# Study Guide: A Nanobody Against a STAS/SEC14 Domain-Containing Protein

The target is a STAS/SEC14 domain-containing protein from Xanthomonadales.

Target sequence: MSGADARAFHIEFGSTDYGLRAWVTGTNGTLETTLACWRAIADEVRRLSPSGLLVVDDMEGLPPPPEQLLVFVQSMRGQGMEAVRIAYVEKHAEQIPEVEFAGLLANEHGFVARVFADETDAVRWLRYGER

Starting nanobody, numbered sequentially along the chain: EVQLVESGGGLVQAGGFLRLSCELRGSDFEGRVMAWFRQAPGKEREFVAGMSSKKSHYEFVKGRFTISRDNAKSTVYLQMSSLKPEDTAIYFCARWDPLSIETNLNLAIYWGRGTQVTVSS

The predicted pose of the binder on its target:
Amino acid sequence: MSGADARAFHIEFGSTDYGLRAWVTGTNGTLETTLACWRAIADEVRRLSPSGLLVVDDMEGLPPPPEQLLVFVQSMRGQGMEAVRIAYVEKHAEQIPEVEFAGLLANEHGFVARVFADETDAVRWLRYGER
Amino acid sequence: EVQLVESGGGLVQAGGFLRLSCELRGSDFEGRVMAWFRQAPGKEREFVAGMSSKKSHYEFVKGRFTISRDNAKSTVYLQMSSLKPEDTAIYFCARWDPLSIETNLNLAIYWGRGTQVTVSS
């Protein structure tokens, strides 16, 4: 990656019976990267209007610190994400506490979001779970 | 002046239980996001449990720990069960201020001084 610009992440989208699946890979470490990633997901949500959203986060690096998580959550308001249940899969168990705090803030700001340690539980919630 | 006063920490054997308390002084308690964080030696502070302003009952986030609140006492609790040595840490109470992004680009998290929990094996 030696050009004038390089993307830190890649998103593979797929359609499923439970909605839109987004598999995210790459490197995270800044609020800017987090925002760019989630804005791309929001664009696809607006385009497709899916019944649910599964985000499988396979990125390396740390999520934004707690002080930046509100900035992130508020920046995502009004982009269509409030209309869909969001299941987020964090494969790095040590990061789940921080991601759960982000979920708490998201629910405070009108999103319906839950964090899971594995994809099977997330899919079960999207198919059968309550809001 | 806003203050968060934690209590209830101590030494406990593995498999035991503790209830931590955090009293909010100097600010409205109702309508605030309240959370518990912990920090083990040499580790970063990590989220343990939280309670949103939209619900007055607890939100279960760790399987072994339950958060609750008593609005009359301006107090949030962390009920800890099946304690393990890995739970040894300083536990901090936090209040999240829901300020708008236009007013403050970073929300102030008001931190307590913390209470030590030590779980012996």

Structures and binding outcomes alike are computed from modelled complexes of the two proteins, not measured.

## 1. Tryptophan in place of Leu105

The starting design is the first reference. Its Leu105, in CDR3, only grazes the target's Val71. Please excuse the basic question, but what does tryptophan in place of Leu105 do to affinity for the target?

It is predicted to reduce it, so the reference stays as it is. The model finds no placement for Trp105 that can be trusted. Tryptophan is much larger than leucine, and the extra bulk may be hard to accommodate here.

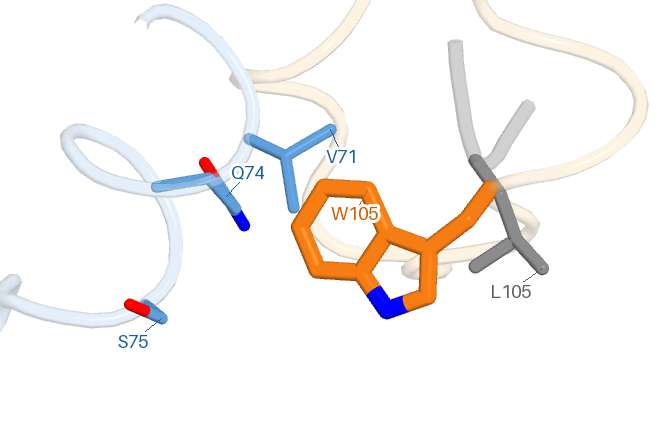
Tryptophan in place of Leu105, near target residues Val71, Gln74 and Ser75; the old side chain is gray, the new one orange and the target's residues blue. Dashes in these pictures mark polar contacts in a single prediction; the description keeps to bonds found in a majority of the models.

## 2. Glutamate in place of Ser52, with arginine in place of Leu105

Binder Ser52, in CDR2, lightly touches the target's Leu104 and Glu108, while Leu105 again grazes Val71. Glutamate at 52 with arginine at 105: keep or toss, binding-wise?

Toss; binding is predicted to worsen, and the reference is unchanged. Neither new side chain settles into a reliable position. Glu52 would bring negative charge towards the target's own acidic Glu108, a likely source of repulsion, but the two mutations arrive together and their effects cannot be separated.

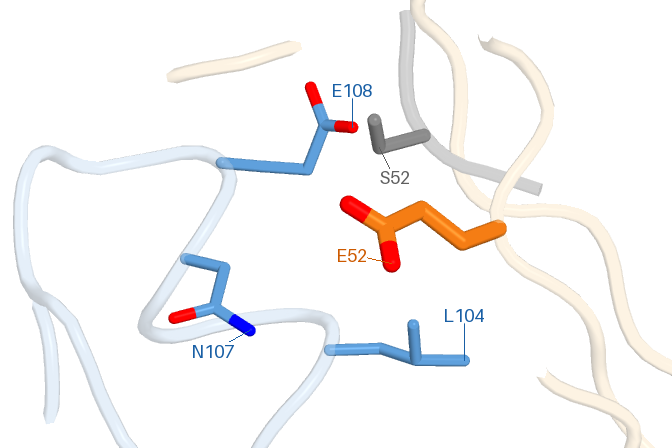
Glutamate in place of Ser52, near target residues Leu104, Asn107 and Glu108.

## 3. Glycine in place of Ser53, with valine in place of Glu59

Binder Ser53, in CDR2, hydrogen-bonds to the target's Glu108 through both its backbone and its side chain. Glu59, in the same loop, has no lasting contact. With respect to the target, would you kindly say whether this double variant is predicted to improve on the reference?

No, it is predicted to be a step backward, and the reference carries on. The modelled positions of Gly53 and Val59 are both uncertain. Glycine has no side chain to replace serine's hydrogen bond, which may contribute to the loss, though Val59 could also play a part.

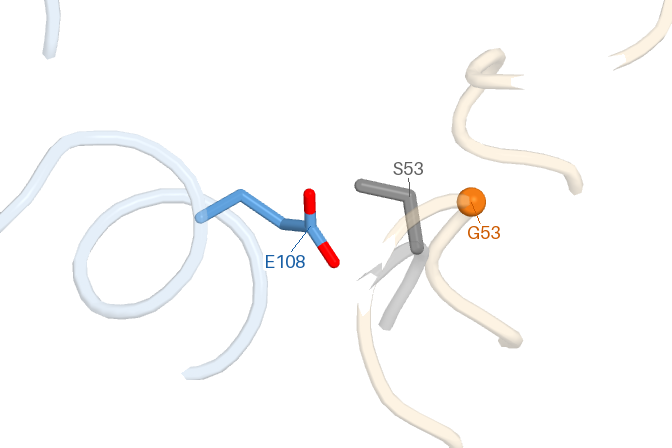
Glycine in place of Ser53, near target residue Glu108.

## 4. Glutamate in place of Gly50, with alanine in place of Asp97

Binder Gly50, in CDR2, sits lightly against the target's Leu104. Asp97, in CDR3, brushes Leu70. What, if one may ask, does this pair of mutations do to affinity for the target?

The prediction is that it reduces it; the reference is kept. No dependable arrangement emerges for either residue. Glutamate puts a charged, much larger side chain where glycine lay beside a greasy leucine, a plausible handicap, but the pair does not show which mutation matters more.

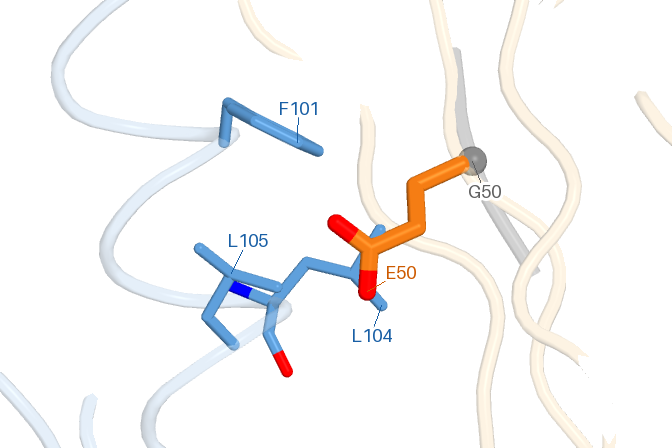
Glutamate in place of Gly50, laid onto the earlier design's pose, near target residues Phe101, Leu104 and Leu105.

## 5. Serine in place of Pro98

Binder Pro98, in CDR3, makes no steady contact with the target. Serine in its place: keep or toss, binding-wise?

Keep; binding is predicted to improve, and this variant becomes the reference. Ser98 now lightly touches the target's Glu108 and His109. Both are polar, so a small polar side chain plausibly suits them better than proline does, although such slight contacts explain only part of the result.

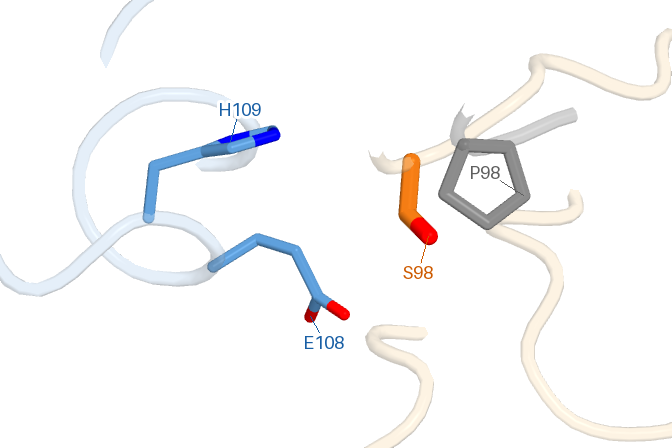
Serine in place of Pro98, near target residues Glu108 and His109.

## 6. Lysine in place of Ile109

Binder Ile109, near the end of CDR3, rests against the target's Glu67. Is the variant with lysine at this position predicted to be an improvement on the reference?

No, it is predicted to be a large step backward, and the reference holds. Lys109 has no clear modelled position. Its positive charge might have been expected to suit acidic Glu67, so the result suggests that the greasy character of isoleucine matters more here.

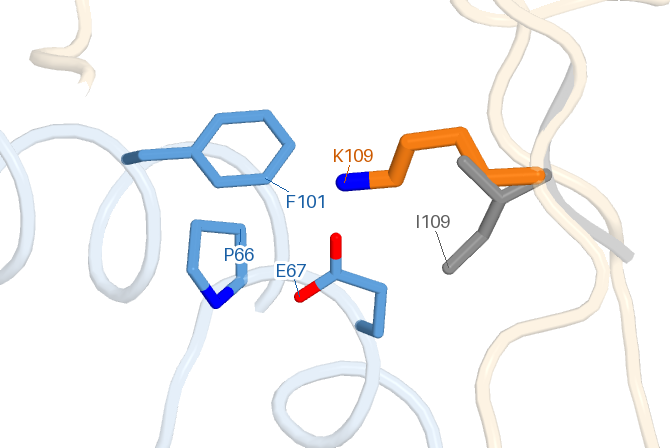
Lysine in place of Ile109, laid onto the earlier design's pose, near target residues Pro66, Glu67 and Phe101.

## 7. Glycine in place of Ile109

The same binder isoleucine, still packed against target Glu67, is now cut back to glycine. What does that do to affinity for the target?

It is predicted to reduce it greatly, so Ile109 remains in the reference. Gly109 keeps no lasting contact with the target. The likely reason is simple: without a side chain, there is no greasy surface left to fill the space.

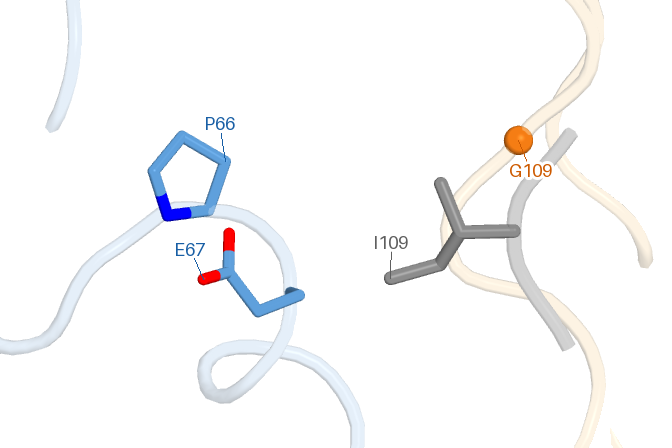
Glycine in place of Ile109, near target residues Pro66 and Glu67.

## 8. Aspartate in place of Gly50

Binder Gly50 lightly meets the target's Leu104. Here it changes alone. Aspartate in place of Gly50: keep or toss, binding-wise?

Toss; binding is predicted to worsen sharply, leaving the reference untouched. The model cannot place Asp50 with confidence. An acidic side chain beside Leu104, with Glu108 also in the neighbourhood, is probably unwelcome.

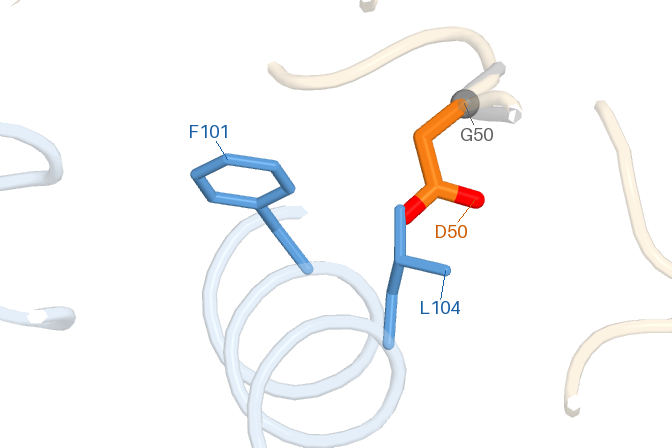
Aspartate in place of Gly50, laid onto the earlier design's pose, near target residues Phe101 and Leu104.

## 9. Glycine in place of Ser52, with alanine in place of Ser53

In the reference, binder Ser52 hydrogen-bonds to the target's Glu108, and Ser53 does so through both backbone and side chain. Would you kindly say whether removing both hydroxyls is predicted to be an improvement?

No, a step backward is predicted, and both serines stay in the reference. Gly52 only skims Leu104 and Glu108, while Ala53 keeps just its backbone hydrogen bond. Binder Ser56 gains a hydrogen bond to Glu108, but this apparently does not compensate for the lost polar contacts.

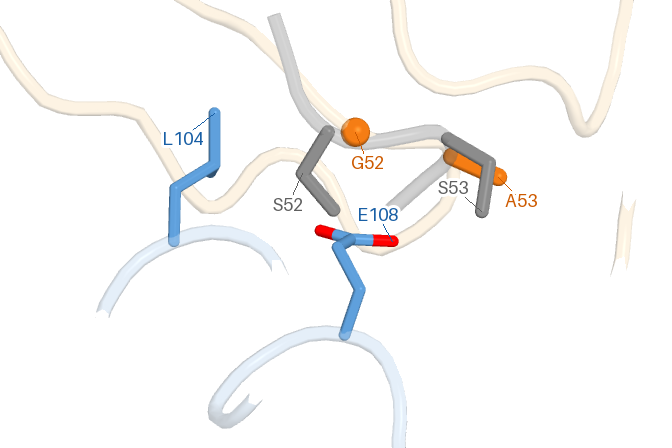
Glycine in place of Ser52 and alanine in place of Ser53, near target residues Leu104 and Glu108.

## 10. Proline in place of Ser53, with tyrosine in place of Leu105

Binder Ser53 holds target Glu108 through backbone and side-chain hydrogen bonds; Leu105 grazes Glu67 and Val71. Pardon the simple question, but what do these two mutations do to affinity for the target?

They are predicted to reduce it by a wide margin, and the reference remains. Neither Pro53 nor Tyr105 keeps a steady contact, and the whole binder shifts. Ser56 gains a hydrogen bond to Glu108, Val33 moves from Glu108 to Phe101, and Tyr58 packs against Pro97, while Phe37 loses Phe101 and Glu46 loses Pro97. Losing serine's hydrogen bonds may have helped unsettle the pose, but the mutations cannot be judged separately.

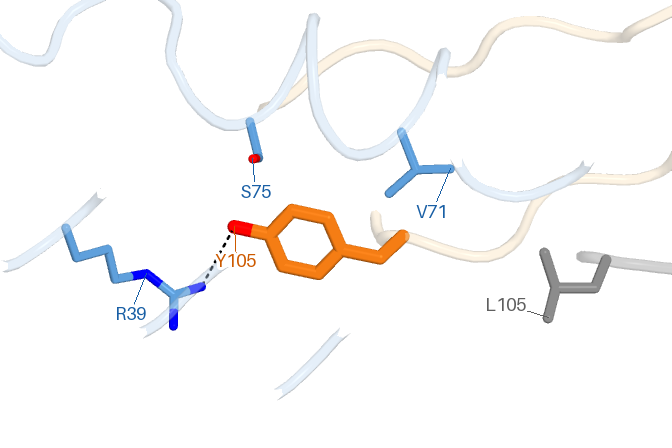
Tyrosine in place of Leu105, with the old binder laid onto the new pose, near target residues Arg39, Val71 and Ser75.

## 11. Valine in place of Ser98

Binder Ser98 lightly touches the target's Glu108 and His109. Valine in place of Ser98: keep or toss, binding-wise?

Toss; binding is predicted to fall far below the reference, which keeps its serine. Val98 has no trustworthy modelled position. Valine's side chain cannot hydrogen-bond, so it is probably a poor match for these polar neighbours.

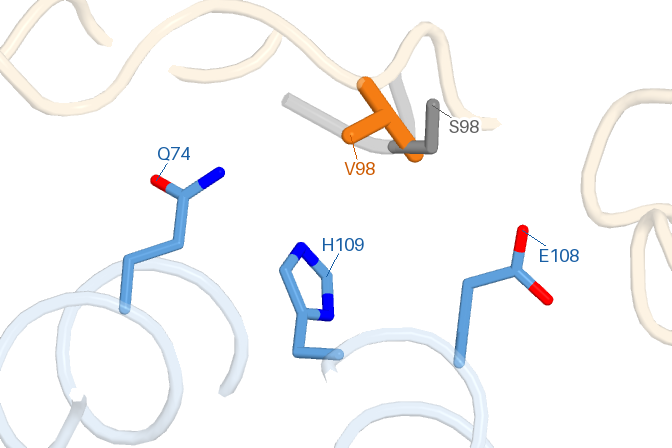
Valine in place of Ser98, near target residues Gln74, Glu108 and His109.

## 12. Tyrosine in place of Ser53

Binder Ser53 again offers target Glu108 hydrogen bonds from its backbone and its side chain. Is the variant with tyrosine here, and no other mutation, predicted to improve on the reference?

No, it is predicted to be much worse, so Ser53 is retained. The model gives no firm position for Tyr53. Tyrosine also carries a hydroxyl, but on a far larger aromatic side chain, and that size is the likelier problem.

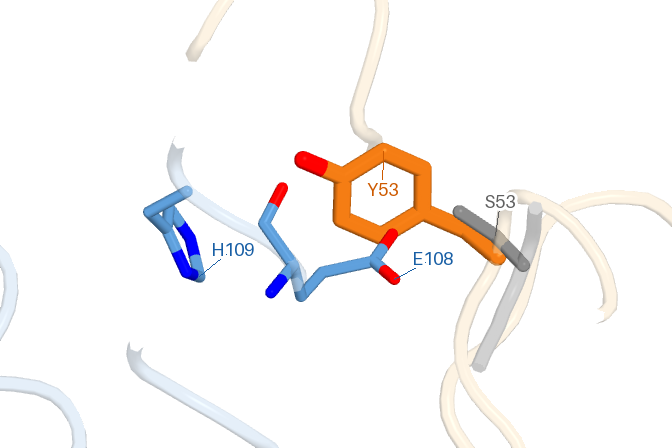
Tyrosine in place of Ser53, laid onto the earlier design's pose, near target residues Glu108 and His109.

## 13. Threonine in place of Val33, with arginine in place of Tyr58

Binder Val33, in CDR1, packs against the target's Leu104 and Glu108. Tyr58, in CDR2, packs against Leu104. What does this double variant do to affinity for the target?

It is predicted to raise it, and both mutations enter the reference. Thr33 still packs against Leu104 and now hydrogen-bonds to Glu108, while Arg58 makes only light contact with Leu104 and Asn107. Threonine's polar group offers a plausible reason for the gain, but Arg58 may contribute too.

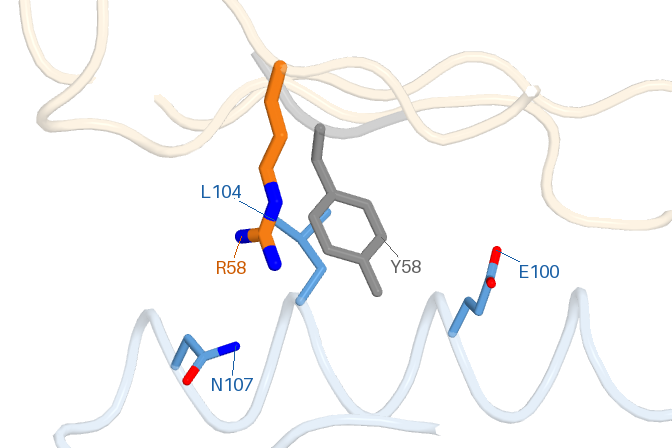
Arginine in place of Tyr58, near target residues Glu100, Leu104 and Asn107.

## 14. Lysine in place of Trp96

Binder Trp96, in CDR3, packs against the target's Leu70, Phe101, Leu104, Leu105 and Glu108, and also hydrogen-bonds to Glu108. Lysine in place of Trp96: keep or toss, binding-wise?

Toss; binding is predicted to worsen severely, and the reference keeps its tryptophan. Lys96 has no convincing place in the model. A positive charge near Glu108 evidently does not make up for the broad aromatic surface, which probably matters most against so many greasy residues.

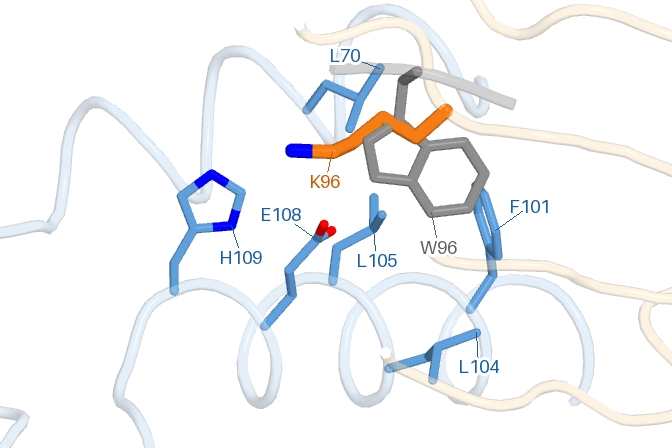
Lysine in place of Trp96, near target residues Leu70, Phe101, Leu104, Leu105, Glu108 and His109.

## 15. Asparagine in place of Asp97

Binder Asp97 has no steady contact with the target in the current reference. Would you kindly say whether asparagine here is predicted to be an improvement?

Yes, an improvement is predicted, and Asn97 joins the reference. It just reaches the target's Gln74. The mutation removes a negative charge while keeping a polar side chain, which may help near an acidic surface, but so faint a contact does not really explain the gain.

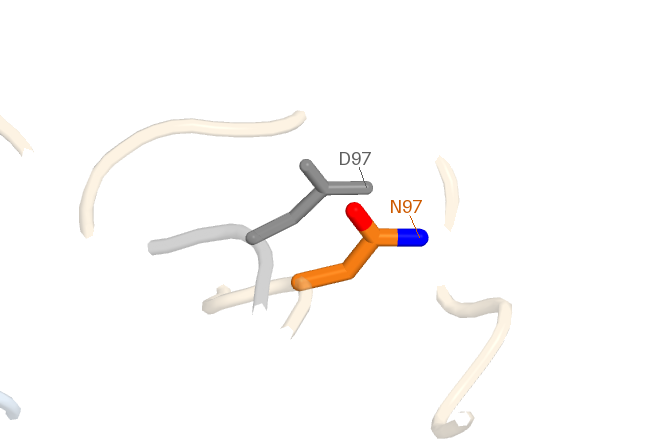
Asparagine in place of Asp97, with no target residue close enough to be drawn.

## 16. Leucine in place of Ile109

Binder Ile109 now packs against the target's Pro66, Glu67 and Phe101. What does leucine in its place do to affinity for the target?

It is predicted to reduce it greatly; the reference keeps isoleucine. Leu109 has no assured modelled position. The two side chains match in size and greasiness but branch differently, so shape is the likely difference.

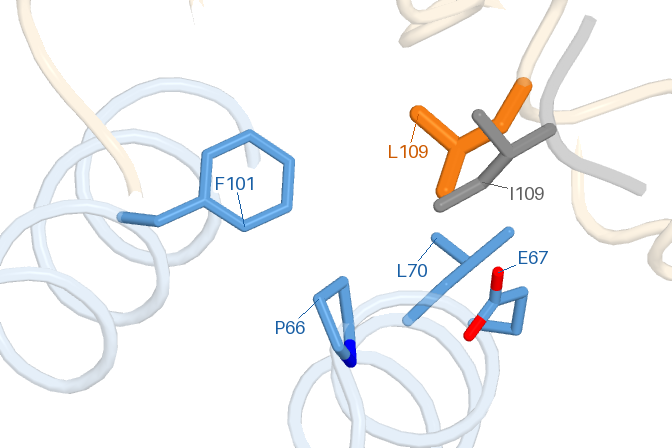
Leucine in place of Ile109, near target residues Pro66, Glu67, Leu70 and Phe101.

## 17. Phenylalanine in place of Leu107

Binder Leu107, in CDR3, has no lasting contact with the target in the reference. Phenylalanine in place of Leu107: keep or toss, binding-wise?

Either; predicted binding is about the same, and the reference is left as it was. Phe107 packs against the target's Val71 and Gln74, and binder Phe60 gains contact with Glu100, while Glu46 loses Pro97. The gains and the loss may roughly cancel.

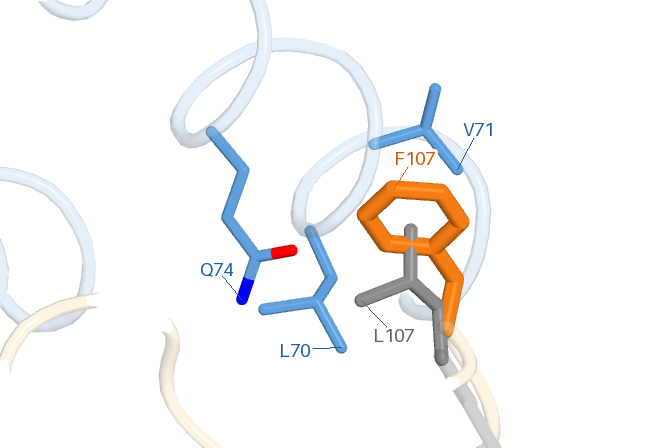
Phenylalanine in place of Leu107, near target residues Leu70, Val71 and Gln74.

## 18. Threonine in place of Ser52, with leucine in place of Ile109

Binder Ser52 has no steady contact in the current reference, while Ile109 packs against the target's Pro66, Glu67 and Phe101. Is this double variant predicted to be an improvement?

No, it is predicted to be a large step backward, and the reference stands. Thr52 packs against Phe101, Leu104, Leu105 and Glu108 and hydrogen-bonds to Glu108. Leu109 keeps Pro66 and Glu67 but loses Phe101. The binder shifts: Thr33 trades Leu104 for Phe101 and Leu105, Phe47 gains Glu98, Phe37 loses Phe101 and Glu46 loses Pro97. Leucine at 109 also fares badly alone, so it is a likely contributor; Thr52 remains unjudged.

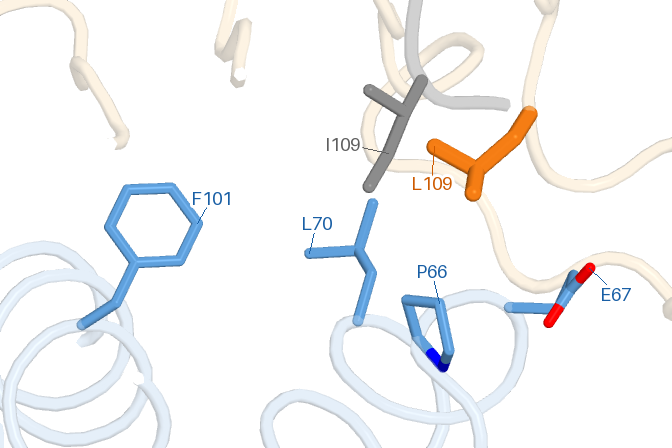
Leucine in place of Ile109, near target residues Pro66, Glu67, Leu70 and Phe101.

## The final design

The overall best is the reference carrying Thr33, Arg58, Asn97 and Ser98, predicted to bind far better than the starting design.

Final sequence: EVQLVESGGGLVQAGGFLRLSCELRGSDFEGRTMAWFRQAPGKEREFVAGMSSKKSHREFVKGRFTISRDNAKSTVYLQMSSLKPEDTAIYFCARWNSLSIETNLNLAIYWGRGTQVTVSS

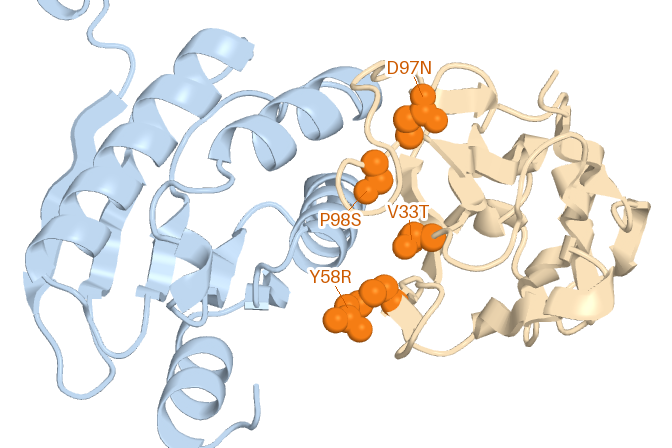
The whole final complex, with the target pale blue, the binder pale orange and the side chains that differ from the start shown as orange spheres.

## What this target wants from a binder

The predictions favor a greasy core edged with small polar groups. Trp96 supplies broad aromatic surface against the target's Leu70, Phe101 and Leu105, and lysine is no substitute. Ile109 fills the space by Pro66, Glu67 and Phe101; lysine, glycine and leucine all fare far worse there. Framework residues Phe37 and Phe47 add greasy contacts in the final model, though neither is tested by mutation.

Around the target's acidic Glu108, modest polar side chains look best. In the final model, Thr33, Trp96 and Ser98 all hydrogen-bond to it. Serine at 98 is favored over both proline and valine. Ser53 is also worth keeping: tyrosine alone is much worse, and glycine, alanine and proline each appear in losing pairs, although serine's contact is not among the steady ones in the final model.

Acidic side chains are best avoided at position 50, where aspartate alone fails badly, and probably at 52, where glutamate was tried only alongside another mutation. At 97, asparagine is preferred to aspartate. At 105, tryptophan is unfavorable, while arginine and tyrosine appear only in losing pairs. Position 107 seems more tolerant, accepting leucine or phenylalanine about equally. Arginine at 58 belongs to a winning pair, so its own value remains open.